# A minibinder against the loop and strands of LolB

A leucine on a loop of the outer-membrane lipoprotein LolB from Aquitalea marked the site in this run, with a stretch of β-strands and several basic residues beside it. All structures and changes in binding described here were computed, not measured.

Target sequence: MKQRLALMWLAGSLLLTGCATETVFRPAASASSTARDQAFNVSGRISVNMDGKGSVGQFDWAHQPDADQLSVNSPLGTTVARLQRNPAGVSLQADGKTWQATDVESLTQDVLGWTLPLGNLVWWIRGLPAPDAPYQFAADGSLAQQGWTIRFVSDADVPSLYPKRVDMQRDRLTVRLLPQNWH

Starting binder, 93 residues: MDEEDEELIEEAVENYMDNLEDYIEEFSEKMRSLDTVEDLTRLFNRVIEELPEIIEMLMWDRFDREIFDRVYEKAKERLTERFLEFLEELLER

That leucine, target L76, lay against binder Y23, E26 and K30 from helix 1 and V47 from helix 2. Further along helix 2, I54, M57 and L58 covered target V56, while E53 formed a salt bridge with target R45. Each trial was compared with the parent sequence, the best design up to that point.

## The strand around V56 and its flanking loops

Trial 1, N15S+L58I, left predicted binding about unchanged, and the parent sequence stayed. Binder N15 had only grazed target G52, and serine made no lasting contact. L58 had lain along target G54, S55 and V56, whereas isoleucine reached only V56. The pose shifted, and new contacts, including a salt bridge from binder E50 to target R45, may have offset the loss.

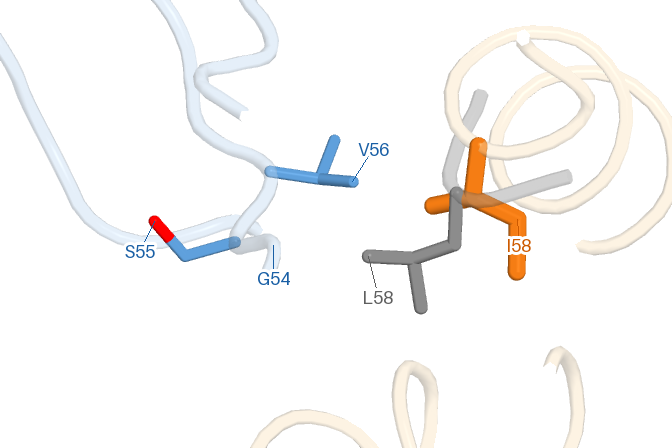
L58I beside target G54, S55 and V56, with the old side chain gray, the new one orange and target residues blue. These views use one predicted model apiece and draw its polar contacts as dashes; the text counts only contacts that most of the models share.

In trial 2, L58T+D61Y ranked worse and was dropped. The smaller, polar threonine hardly reached target V56, and tyrosine lost the faint contact binder D61 had with target R176. The salt bridge from binder E50 appeared again, but perhaps could not make up for the poorer cover of the strand.

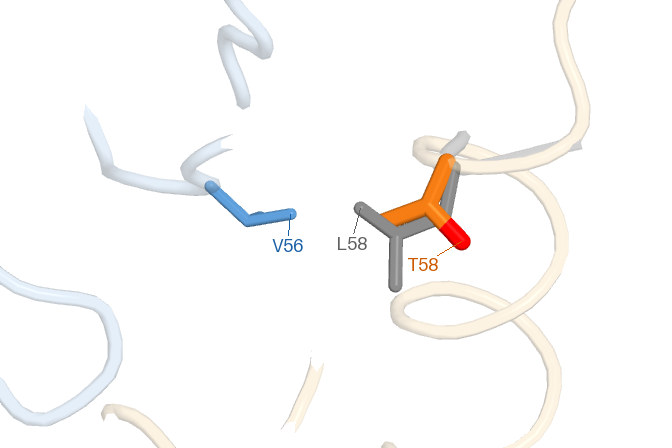
L58T near target V56, with the old binder superposed on the new pose.

K30R+I54A, trial 3, also scored below the parent sequence. Arginine still lay against target L76 but lacked the lysine's hydrogen bond to T78. Alanine was too short to fill the place of I54 against target V56 and P75. The pose moved, and binder Y23 and V47 came away from L76.

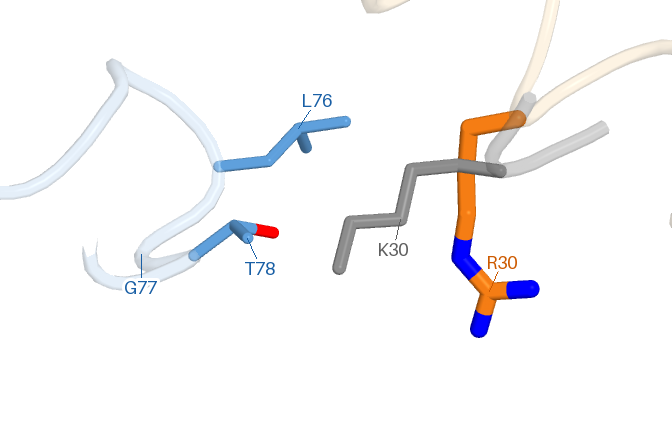
K30R beside target L76, G77 and T78.

Predicted binding was reduced by N19L+I54L in trial 4. Binder N19 had hydrogen-bonded to the backbone of target G52 and G54, which a leucine side chain cannot do. L54 still met target V56 and P75, but the pose shifted and binder L58 lost target G54. The starting design remained the parent sequence.

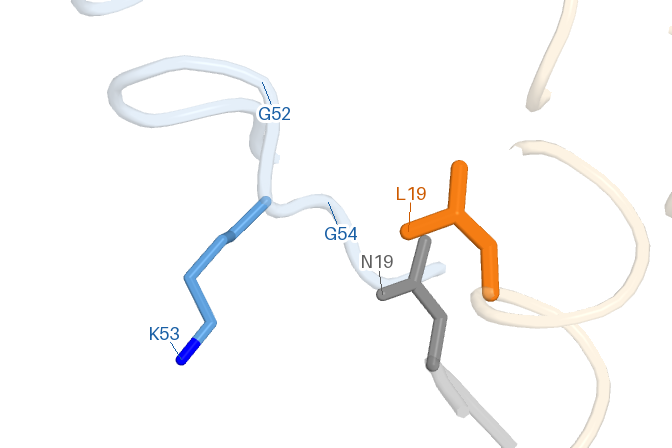
N19L beside target G52, K53 and G54.

## The edge near R176

Trial 5, W60G+R65E, ranked better and became the parent sequence. Binder W60 had rested on target T174 and R176, while glycine barely reached R176. Position 65, in helix 3, made no steady contact either way. Binder D61 drew close to the similarly charged target D167, binder N19 left target K53, and binder K30 lost its bond to target T78. These contacts do not explain the gain, though a more flexible loop or a more negative binder might suit this arginine-rich edge.

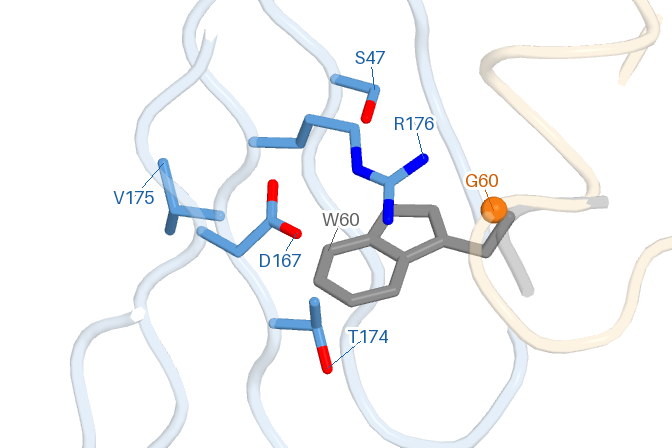
W60G among target S47, D167, T174, V175 and R176.

## Polar contacts from K53 to T78

E26T+E53W scored far below the new parent sequence in trial 6, and no reliable pose was found. Binder E26 had hydrogen-bonded to target S74 and T78, and E53 had paired with target R45. Both carboxylates went at once, so either substitution could have been responsible.

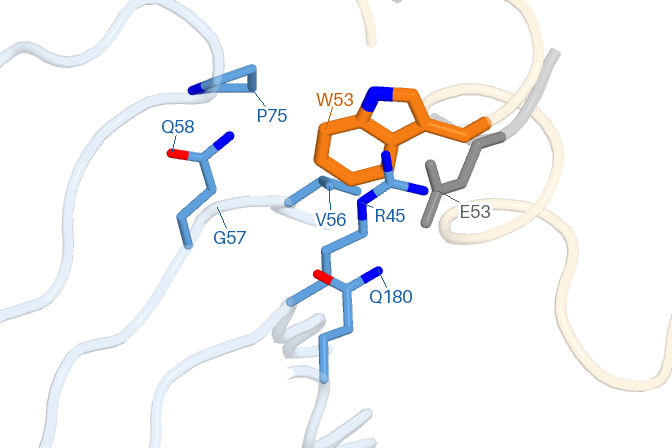
E53W with target R45, V56, G57, Q58, P75 and Q180.

Trial 7, N19M+E26F, likewise ranked far worse, and its placement on the target was uncertain. Binder N19 had been resting on target G54, and E26 on the L76 loop. Phenylalanine cannot accept hydrogen bonds from the hydroxyls of target S74 and T78, a plausible cost, although methionine may have contributed.

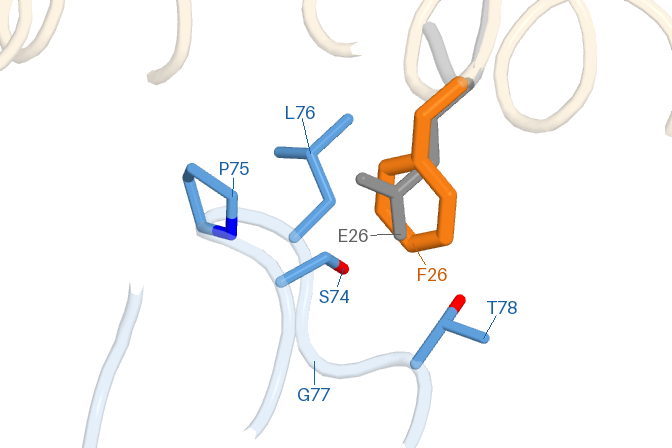
E26F beside target S74 through T78, with the variant superposed on the earlier design's pose.

With N19D+E26D in trial 8, predicted binding improved, and both substitutions were carried forward. Binder D19 kept the contact with target G54, hydrogen-bonded to its backbone and formed a salt bridge with target K53. The shorter D26 preserved the bonds to target S74 and T78 and the contact with L76, and binder K30 regained T78. The new charge pair is an attractive explanation, but the two aspartates were not tested separately.

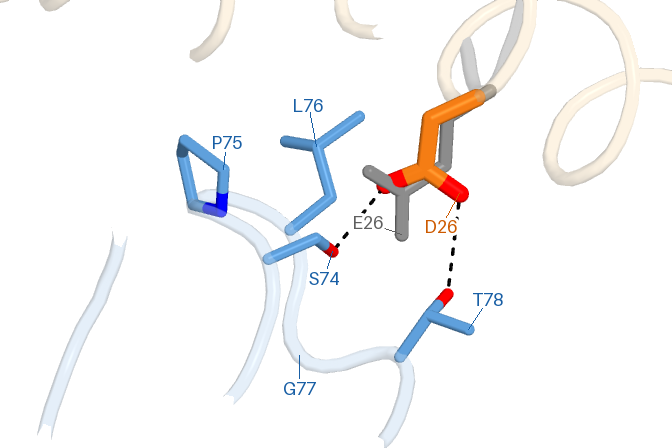
E26D beside target S74, P75, L76, G77 and T78.

## The basic residues at either end

Trial 9, E50I+G60Y, ranked far worse and was discarded. Isoleucine settled against target P75 and L76, where binder E50 had only brushed P75. Tyrosine reached beyond glycine to lie on target R165 and R176 and hydrogen-bond to target E22 and R165. However, the pose shifted, separating binder D19 from target K53, Y23 from L76 and D26 from S74. The added contacts seem to have come at the expense of helix 1.

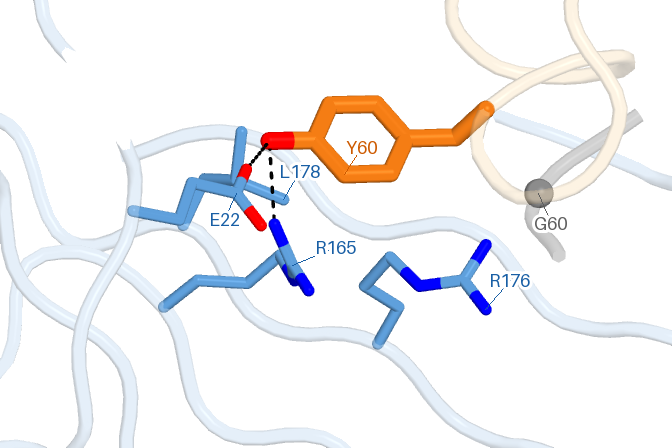
G60Y with target E22, R165, R176 and L178.

D19T+D61Y, trial 10, scored far below the parent sequence and gave no dependable pose. In that parent sequence, binder D61 formed salt bridges with target R151 and R176, despite the nearby D167, while D19 paired with target K53. Neutral side chains at both positions presumably removed an anchor from each end of the interface.

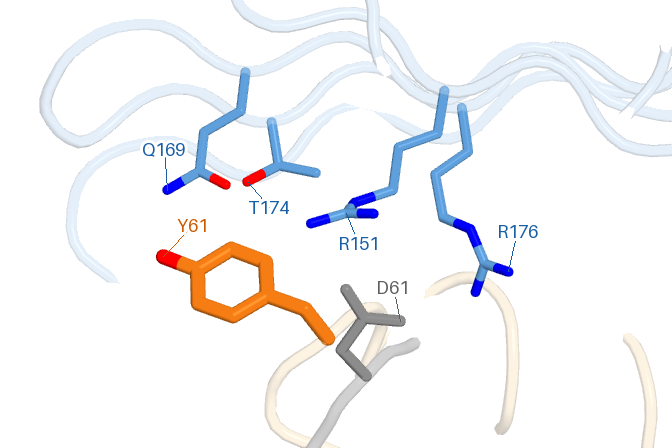
D61Y with target R151, Q169, T174 and R176.

In trial 11, D19N+D61S reduced predicted binding and was not kept. Asparagine hydrogen-bonded to the backbone of target G52 and G54 but could form no salt bridge with K53. Serine gave up the arginine pairings of D61 and barely reached target R176. These small polar residues allowed a pose to persist, yet the charges themselves appeared to matter at one position or both.

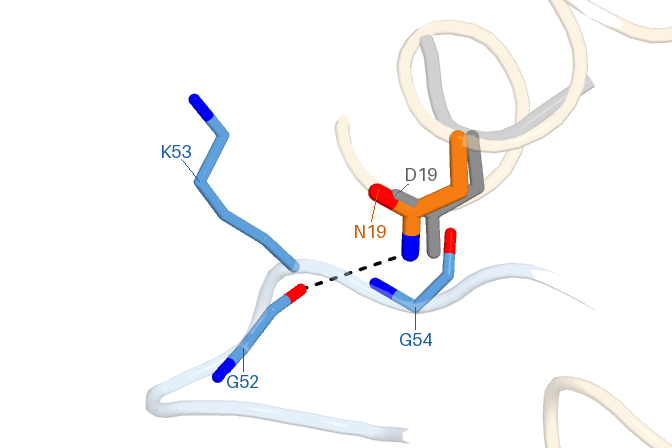
D19N beside target G52, K53 and G54.

## Packing around V56, P75 and L76

F27A+L58Y ranked far worse in trial 12. Position 27 only grazed target L76 before and after, and tyrosine covered target G54, S55 and V56 as leucine had. Binder D19 lost its packing on target G54, and D26 its bond to T78. Those changes hardly explain so large a drop; F27 may have supported the binder's own fold, or tyrosine may have been too bulky.

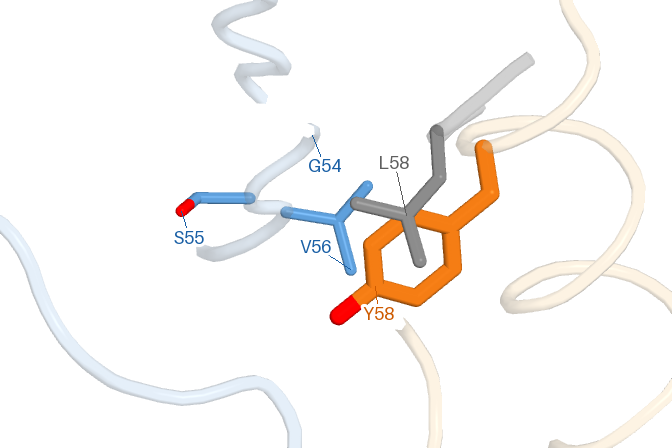
L58Y against target G54, S55 and V56.

Trial 13, K30L+I54L, also scored far below the parent sequence. L30 stayed on target L76 but could not hydrogen-bond to T78, and binder D26 lost T78 too. L54 kept target P75 but lost V56, suggesting that isoleucine's branching fitted this spot better.

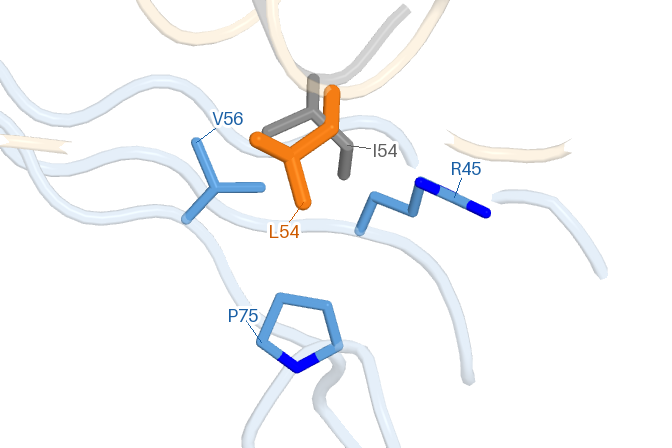
I54L with target R45, V56 and P75.

K30L+E50D ranked worse in trial 14, leaving the trial 8 design as the parent sequence. L30 again kept target L76 without the bond to T78, while position 50 traded a marginal contact with target P75 for one with R45. The drop was milder than in trial 13, hinting that I54L had carried a cost of its own.

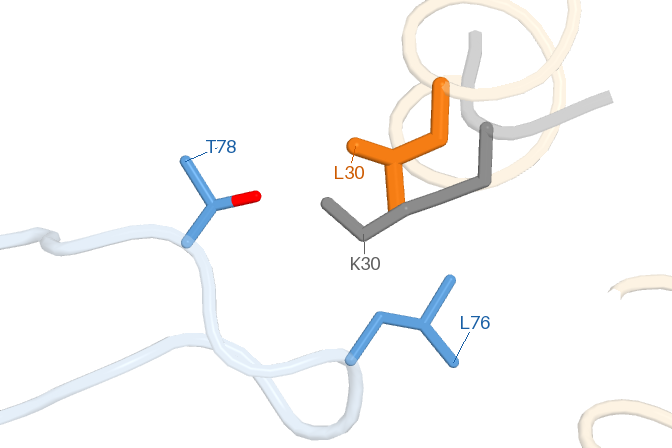
K30L beside target L76 and T78.

Trial 15, V47T+E50L, scored above the parent sequence and replaced it. Threonine touched target L76 more lightly than valine had, and leucine skimmed target P75 and L76, where glutamate had skimmed only P75. Removing a charge beside this nonpolar loop may have helped, but such faint contacts do not settle the cause.

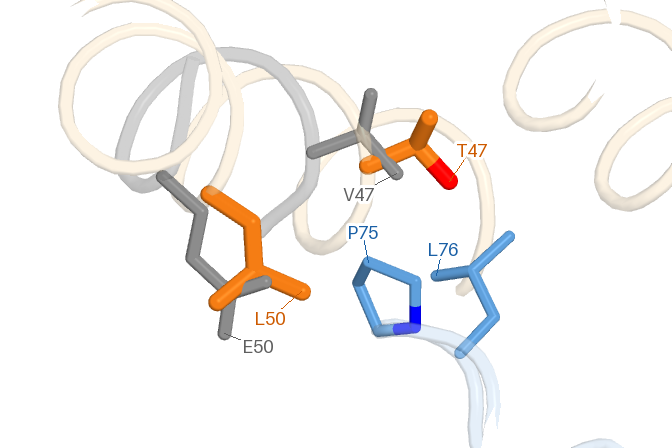
E50L and V47T near target P75 and L76.

## The whole interface

The trial 15 design was the best overall, carrying N19D+E26D+V47T+E50L+W60G+R65E. It ranked far better than the start, and its interface was predicted with confidence.

Final binder: MDEEDEELIEEAVENYMDDLEDYIEDFSEKMRSLDTVEDLTRLFNRTIELLPEIIEMLMGDRFDEEIFDRVYEKAKERLTERFLEFLEELLER

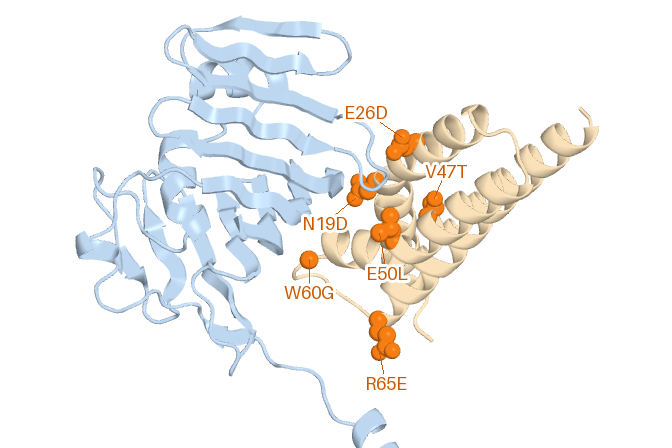
The final complex, with the target pale blue, the binder pale orange and side chains that differ from the start shown as orange spheres.

Because substitutions came in pairs, the preferences at single positions remain inferences. The predictions favored a nonpolar center, with binder Y23 on target P75 and L76, I54 between target V56 and P75, and M57 and L58 along the strands. Around it they favored a carboxylate at binder 26 for target S74 and T78, and lysine at 30 for T78. Acidic side chains suited the target's basic residues: binder D19 for K53, E53 for R45, and D61 for R151 and R176.

The predictions argued against neutralizing those acids, replacing binder K30, or shrinking or reshaping I54 and L58. They also gave no support to an aromatic residue at binder 60, where glycine served in the best designs. On this target, extra contacts appeared to be worth little if they pulled helix 1 away from K53 and the L76 loop.